A nanobody against a DUF3791 domain-containing protein from Lachnospiraceae

The surface this nanobody covers is mostly helical and rich in acidic side chains. Glutamates and aspartates lie among exposed phenylalanine and leucine residues, with a lysine and an arginine also within reach. All structures and outcomes described here are computational predictions, and none has been tested by experiment.

The target sequence is: MSYQRRLINYTIACVNEFAEAFNLNVKEAYRYLRDFKGIEFLKDFYEEEYLLSFDNVVEDLQALCRRNGGTI

The starting nanobody, 123 residues long, is: QVQLQESGGGLVQPGGSLRLSCAASGDTFGIVSMGWYRQAPGHQRELVAVKSLAGSEAYTESVKGRFTISRDNARKMVYLQMNSLKPEDTAVYYCNAKVLDFDGDTLTKYDYWGQGTQVTVSS

A model of the two together, with the target as the first chain:
């Protein structure tokens, strides 16, 4: 599987996990993560984050988005 | 800007242990992760261990159970305890810090690297 396809699949998985963790629908979770740089973080930090459990990645996403003005 | 300095490398026999240290200095506020990478001759640099933004640890498969990353935020240090060393662990080990800078419009990733410290595992 190509790098780009692995990254896309991973990003989708992380958005779904974030949505579940915070009781959002997937569209709300994606919009939040996009607006507060969570999606860019996953792209930039893919090599590090994919080694973590999804629970740990969600914690990183929450912390990152909060640094960038997010409230969740 | 972040400056990183590694120490603790050396020559060790198979089964031995080493502890690598990395001191961070400069503008360390924006660091979102710190970790260790290694590069053996003829190979690409690979991630060994990372301490994530929220404090979680991850390891490449070949070192799980043998290596432990730790971080002392007060002393601005990150460590890699390497136990049960094997010849295939021979490499230059690099400390890495990743900074994300967001100016309200653009997110910019900065990678900072130390000079590297040689680890050689040989009988």
């Amino acid at each position: 599987m190509s790098y780009q396809r692995r990254l896309i699949n991973y990003t989708i998985a992380c958005v779904n996990e974030f949505a579940e963790a915070f009781n959002l629908n997937v569209k709300e979770a994606y919009r939040y993560l996009r607006d507060f740089k969570g999606i860019e973080f996953l792209k930039d930090f893919y090599e590090e984050e994919y080694l973590l459990s999804f629970d740990n990645v969600v914690e990183d996403l929450q912390a990152l988005c909060r640094r960038n003005g997010g409230t969740i | 800007q972040v400056q990183l300095q590694e120490s603790g490398g050396g020559l060790v026999q198979p089964g031995g242990s080493l502890r690598l240290s990395c001191a961070a200095s400069g503008d360390t506020f924006g660091i979102v992760s710190m970790g260790w990478y290694r590069q053996a001759p003829g190979h690409q640099r690979e991630l060994v261990a990372v301490k994530s933004l929220a404090g979680s640890e991850a390891y490449t498969e070949s070192v799980k159970g043998r290596f432990t990353i730790s971080r002392d935020n007060a002393r601005k240090m990150v460590y890699l305890q390497m136990n049960s060393l094997k010849p295939e662990d021979t490499a230059v080990y690099y400390c890495n810090a990743k900074v994300l800078d967001f100016d309200g419009d653009t997110l910019t990733k900065y990678d900072y690297w130390g000079q590297g410290t040689q680890v050689t595992v040989s009988s």

Residues are numbered sequentially along each chain, without an antibody numbering scheme. At the start, the binder's CDR2 loop lies along the target from Leu51 to Leu64, CDR3 covers the stretch from Lys37 to Glu48 and also reaches Asn68, and CDR1 and the framework add further contacts. In each round a script makes one mutation in the parent sequence, meaning the best design so far, and the variant is compared with that parent.

Round 1 is S33A, in CDR1, where the binder's Ser33 only grazes the target's Phe45. The variant comes out behind in the prediction and is dropped. It has no reliable binding pose, so its contacts cannot be read. Alanine is serine without the hydroxyl, which suggests that this group matters, although the faint contact with the target does not explain why.

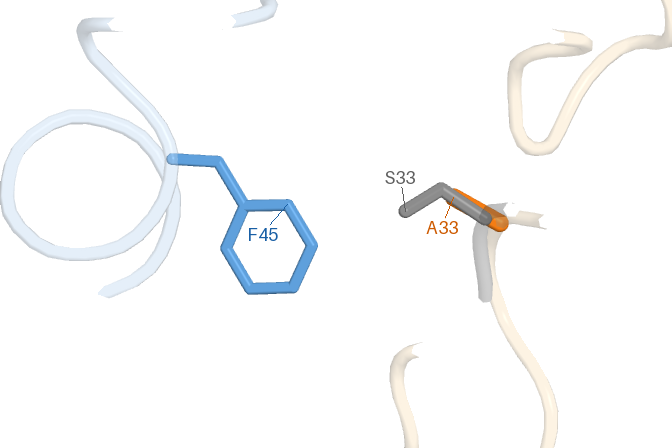
S33A beside the target's Phe45, with the old side chain in gray, the new one in orange and target residues in blue. In every panel, a dashed line is a polar contact in that particular model; a bond that most other predictions lack is treated as absent in the text.

Round 2 makes A58L in CDR2. The binder's Ala58 rests against the target's Leu51 and Leu52. This mutation is predicted to be deleterious, and the parent sequence stays. The complex can no longer be placed with confidence. Leucine is a natural chemical match for other leucines, but it needs room, and the likely trouble is that the two surfaces are already close here.

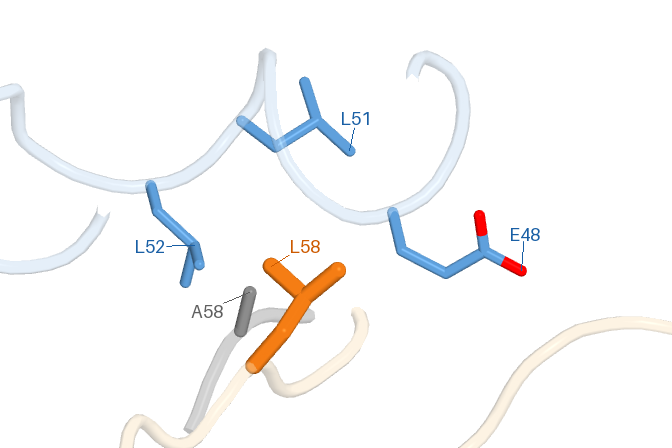
A58L with the target's Glu48, Leu51 and Leu52.

Round 3 tries K109D in CDR3. The binder's Lys109 hydrogen bonds to the backbone of the target's Asp44 and lies against both Asp44 and Phe45. The predicted effect is negative, so lysine is kept. No dependable pose emerges. Aspartate is short, cannot donate that hydrogen bond from its side chain, and brings negative charge toward an acidic helix, any of which could be responsible.

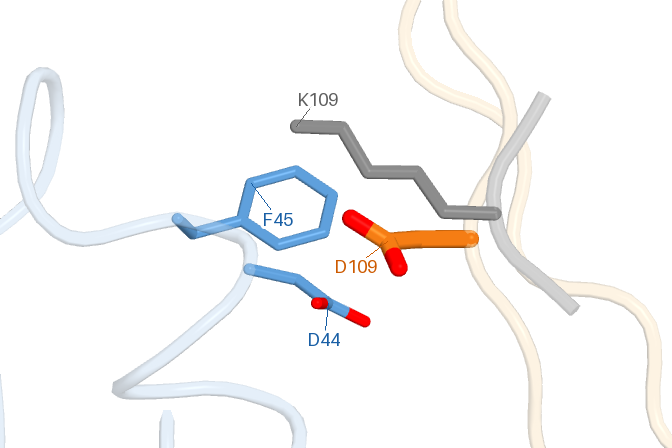
K109D, laid onto the parent's pose, with the target's Asp44 and Phe45.

Round 4 introduces T106P at a CDR3 position whose threonine has no consistent contact with the target. The variant comes out ahead in the prediction and becomes the parent sequence. Pro106 just brushes the target's Glu40, and in CDR2 the binder's Leu53 gains a contact with the target's Arg67. The proline's own contact seems too light to explain the gain. Its ring restricts the backbone, so it may instead hold CDR3 in a shape that suits the target.

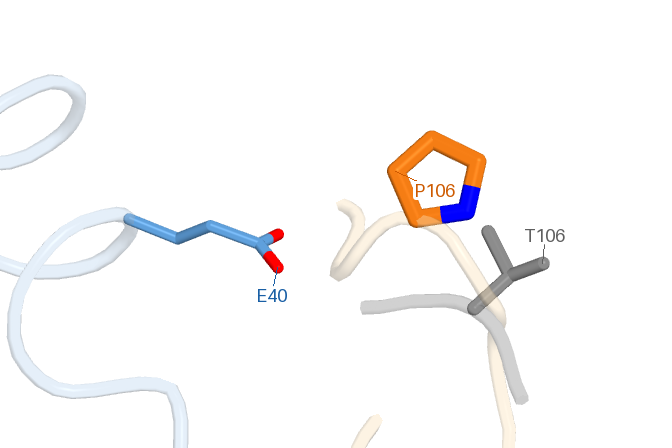
T106P near the target's Glu40.

Round 5 is L53F. The binder's Leu53, in CDR2, now sits against the target's Ala63, Leu64 and Arg67. The change is computed to be unfavorable and is set aside. The placement of the binder becomes uncertain. Both residues are hydrophobic, so shape is the probable issue: a flat, rigid ring may fit this helical surface less well than a smaller, branched side chain.

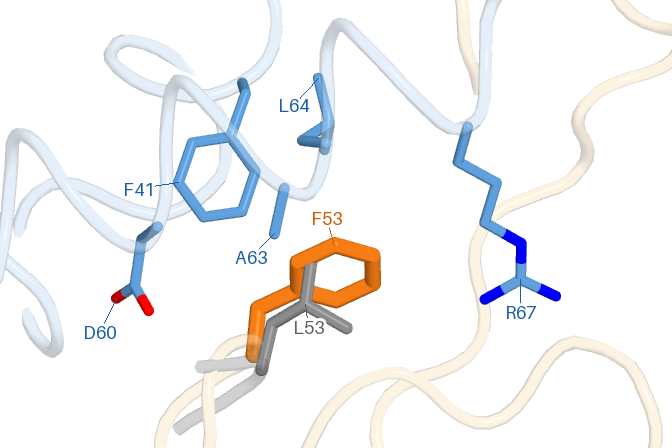
L53F with the target's Phe41, Asp60, Ala63, Leu64 and Arg67.

Round 6 moves one residue along, to A54H. The binder's Ala54 nestles against the target's Glu59 and Asp60, with a backbone hydrogen bond to Asp60. Histidine is expected to reduce affinity sharply, and the parent stands. The variant yields no trustworthy pose. Histidine can pair with acidic residues, but a backbone hydrogen bond requires the loop itself to come close, and a bulky ring probably prevents that.

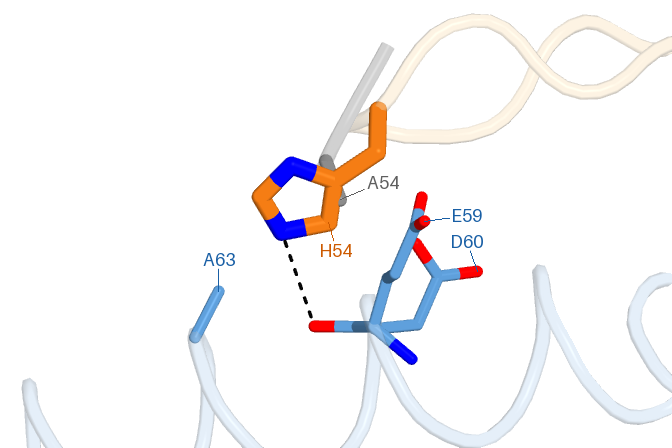
A54H with the target's Glu59, Asp60 and Ala63.

Round 7 makes D105L in CDR3. In the current parent, the binder's Asp105 forms a salt bridge with the target's Lys37. The predicted effect is negative, and aspartate stays. The binding arrangement is left unresolved. Leucine has a similar branched shape but no charge, so losing the ion pair is the simplest explanation. Even a mostly acidic target can have spots that call for an acidic partner.

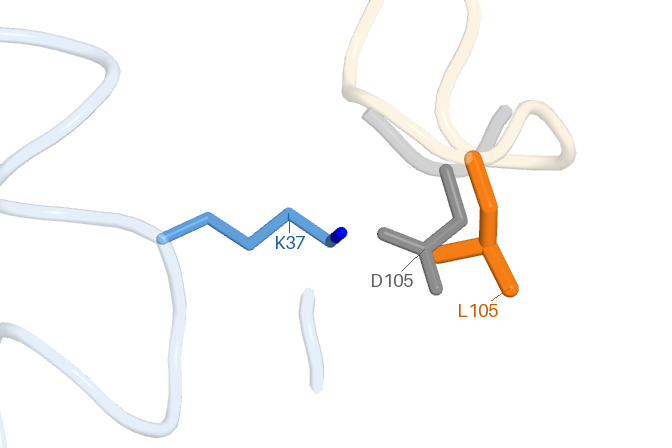
D105L beside the target's Lys37.

Round 8 tests F102L, also in CDR3. The binder's Phe102 now lies across the target's Leu64, Arg67 and Asn68. This variant falls behind its parent in the prediction and is discarded. It too lacks a well-defined pose. An aromatic ring offers a broad face to leucine and to the flat end groups of arginine and asparagine, and the smaller leucine presumably covers that patch less well.

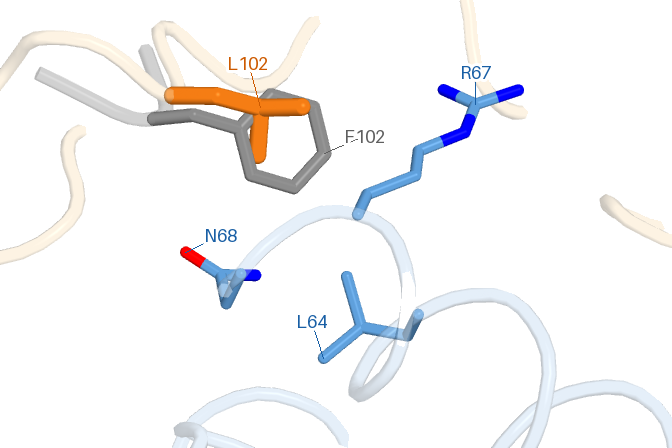
F102L with the target's Leu64, Arg67 and Asn68.

Round 9 repeats K109D, this time with Pro106 present. The binder's Lys109 still hydrogen bonds to the backbone of the target's Asp44 and leans on Phe45. The mutation is predicted to be strongly deleterious and is not kept. Again the binder cannot be positioned reliably. Seeing the same direction in two backgrounds supports the inference that this site prefers a long, positive hydrogen bond donor to a short acid.

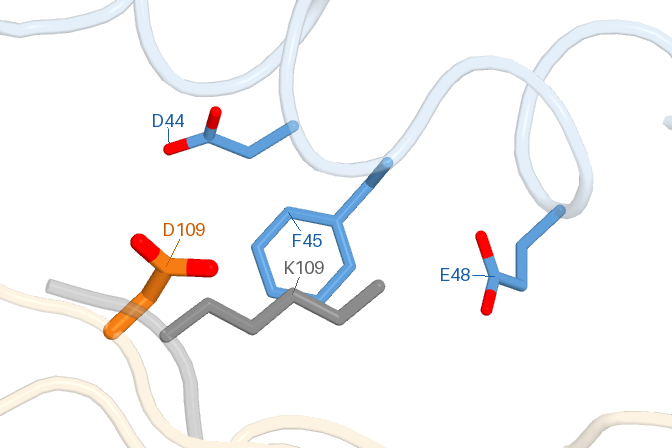
K109D with the target's Asp44, Phe45 and Glu48.

Round 10 returns to CDR2 with A58G. The binder's Ala58 is still in contact with the target's Leu51 and Leu52. The variant comes out far ahead in the prediction, and the parent sequence now carries both T106P and A58G. Gly58 only skims the two leucines, and the binder's Leu53 loses its contact with the target's Arg67, so added contact does not explain the result. Taken with round 2, it suggests a crowded spot where even a methyl group is in the way. Glycine's greater backbone freedom may also help CDR2 settle.

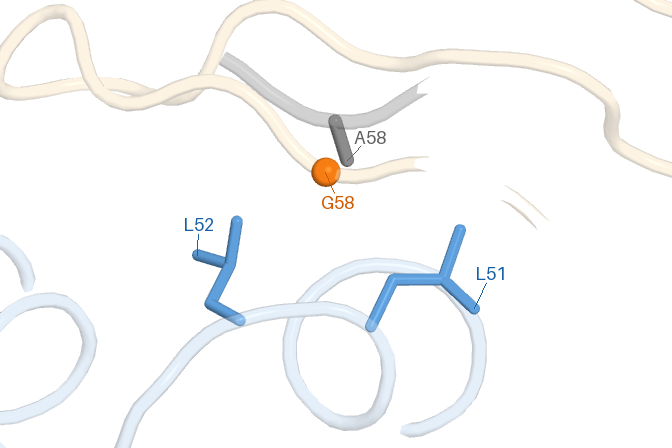
A58G with the target's Leu51 and Leu52.

Round 11 is S52P, in CDR2, where the binder's Ser52 hydrogen bonds to the target's Asp60. Proline is computed to be highly unfavorable, and the parent is unchanged. No credible pose is obtained. Proline has neither a hydroxyl nor a backbone NH to offer a carboxylate, and its ring may also distort the loop. Unlike position 106, this site already had a polar interaction to lose.

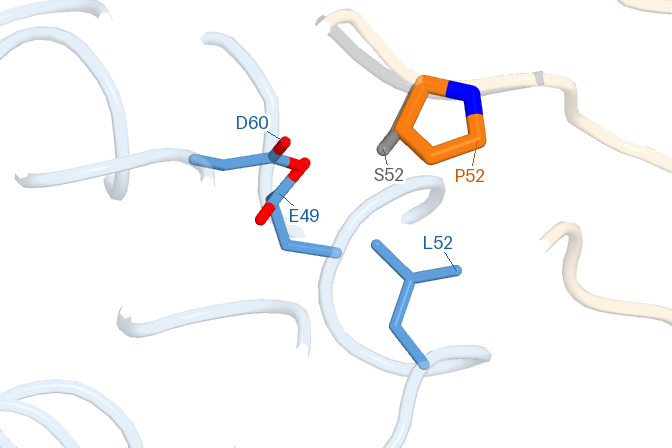
S52P with the target's Glu49, Leu52 and Asp60.

Round 12 revisits L53F, now with Gly58 in place. Here the binder's Leu53 touches the target's Ala63 and Leu64. The mutation is expected to reduce affinity, so leucine remains. This time the contacts can be read: Phe53 keeps both partners and adds a backbone hydrogen bond to the target's Asp60. These contacts do not account for the setback, though a poorer fit of the ring would agree with round 5. An extra hydrogen bond need not make a better design.

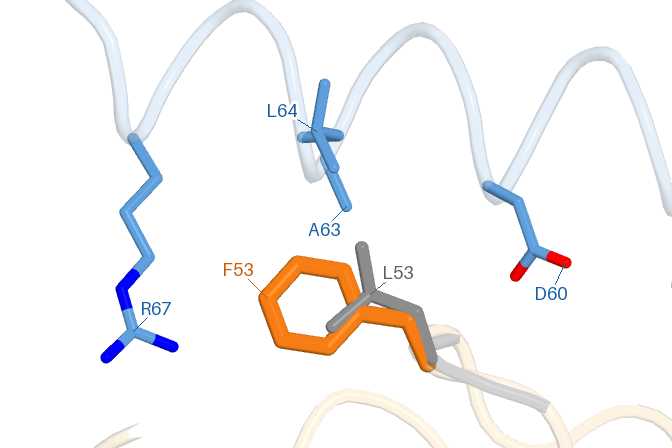
L53F with the target's Asp60, Ala63, Leu64 and Arg67.

Round 13 makes Y59P at the end of CDR2. The binder's Tyr59 has only a glancing contact with the target's Leu51. The predicted effect is strongly negative, and tyrosine is retained. The variant's pose is too uncertain to interpret. So light a contact is unlikely to be the cause. This position usually lies in a beta strand of the nanobody, which proline could disrupt right next to Gly58.

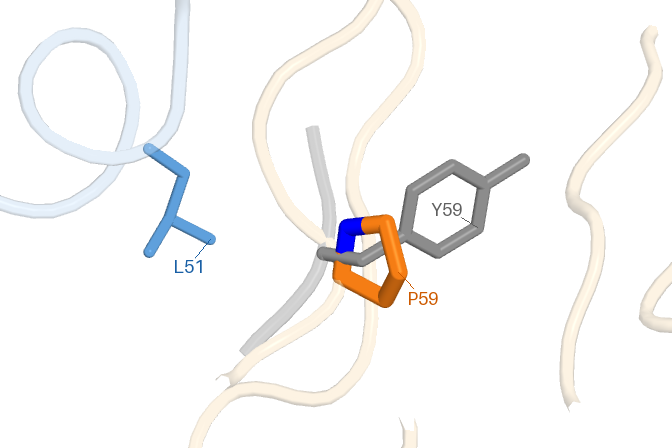
Y59P, laid onto the parent's pose, with the target's Leu51.

Round 14 tries A54F. As before, the binder's Ala54 sits against the target's Glu59 and Asp60 and hydrogen bonds to Asp60 through its backbone. The variant comes out far behind in the prediction and goes no further. It has no convincing placement on the target. A polar ring and a nonpolar ring have now fared alike here, which points to bulk as the shared problem.

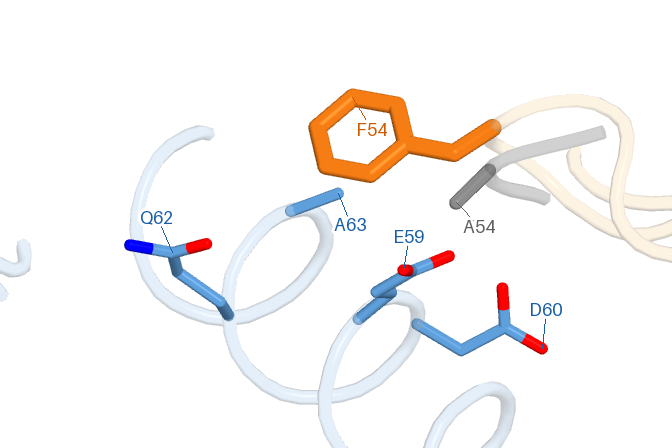
A54F with the target's Glu59, Asp60, Gln62 and Ala63.

Round 15 introduces S56D in CDR2. The binder's Ser56 rests against the target's Asn56 and hydrogen bonds to it. The mutation is expected to reduce affinity greatly, and serine stays. Asp56 still touches the asparagine, but the hydrogen bond is gone and its carboxylate lies close to the target's Glu59. The binder's Ser52 gains packing against the target's Leu52, as does the binder's Leu53 against the target's Asp60. Charge repulsion and the lost bond probably outweigh these additions.

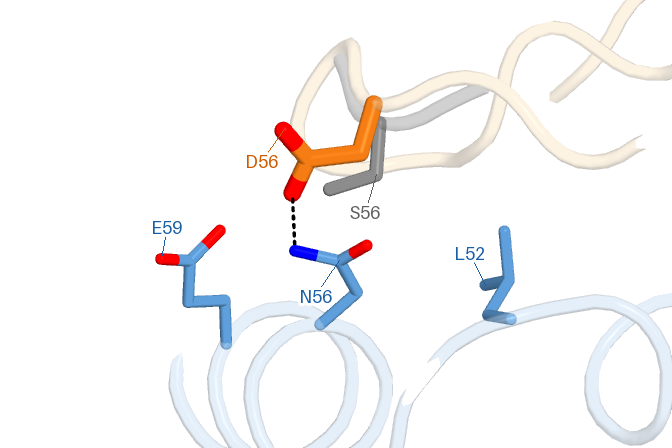
S56D with the target's Leu52, Asn56 and Glu59.

Round 16 is S33G, in CDR1, where the binder's Ser33 still makes only faint contact with the target's Phe45. The change is computed to be unfavorable and is not adopted. Gly33 has no lasting contact with the target. Alanine and glycine both lack the hydroxyl, so it may help organize the binder's own surface, but the interface contacts cannot confirm this.

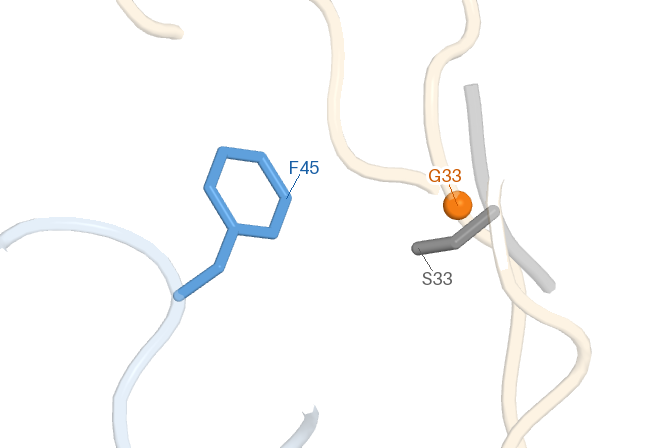
S33G near the target's Phe45.

Round 17 makes G104L in CDR3, where the binder's Gly104 lightly touches the target's Lys37. The mutation is predicted to be neutral, and the parent sequence is kept. Leu104 makes no persistent contact with the target. It probably points toward solvent, where its extra bulk neither helps nor interferes.

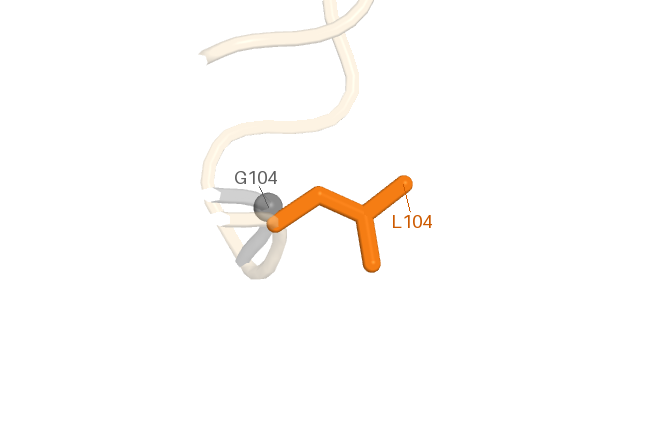
G104L, with no target residue close enough to be drawn.

The best design overall is the one from round 10, carrying A58G and T106P. It comes out far ahead of the starting nanobody in the prediction, and its interface is modelled with confidence.

Its sequence is: QVQLQESGGGLVQPGGSLRLSCAASGDTFGIVSMGWYRQAPGHQRELVAVKSLAGSEGYTESVKGRFTISRDNARKMVYLQMNSLKPEDTAVYYCNAKVLDFDGDPLTKYDYWGQGTQVTVSS

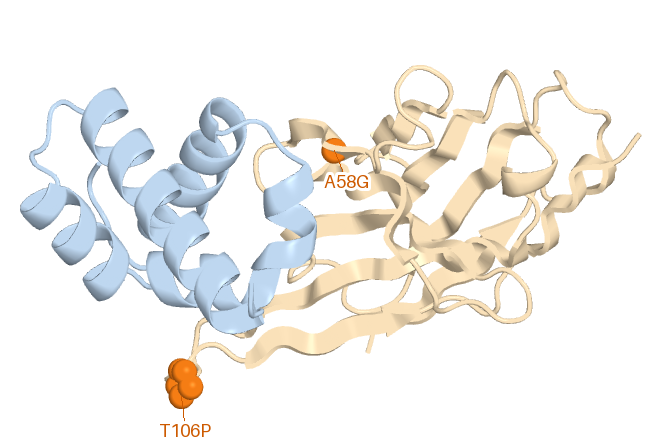
The whole final complex, with the target in pale blue, the binder in pale orange and the side chains that differ from the start as orange spheres.

Against this target, the predictions favor a CDR2 that can lie close to the surface. That means small hydrogen bonding side chains at binder positions 52 and 56, facing the target's Asp60 and Asn56, and alanine at 54, whose backbone also bonds to Asp60. Leucine is preferred to phenylalanine at 53, against the target's Ala63 and Leu64, and glycine is preferred at 58, opposite the target's Leu51 and Leu52.

In CDR3 they favor an aromatic ring at 102 over the target's Leu64, Arg67 and Asn68, an acid at 105 for the target's Lys37, proline at 106, and lysine at 109 reaching the backbone of the target's Asp44. The modelled interface also relies on positions never varied here. The binder's Val32, Lys98 and Leu100 gather around the target's Phe45, with Lys98 forming a salt bridge to the target's Glu48. The binder's Leu47 and Val50 also meet Glu48, and its Leu107 lies against the target's Lys37 and bonds through the backbone to Glu40.

The predictions argue against bulk at binder positions 54 and 58, negative charge at 56 and 109, proline at 52 and 59, and trimming the serine at 33. Overall they favor a close fit with locally matched charges over simply adding larger side chains.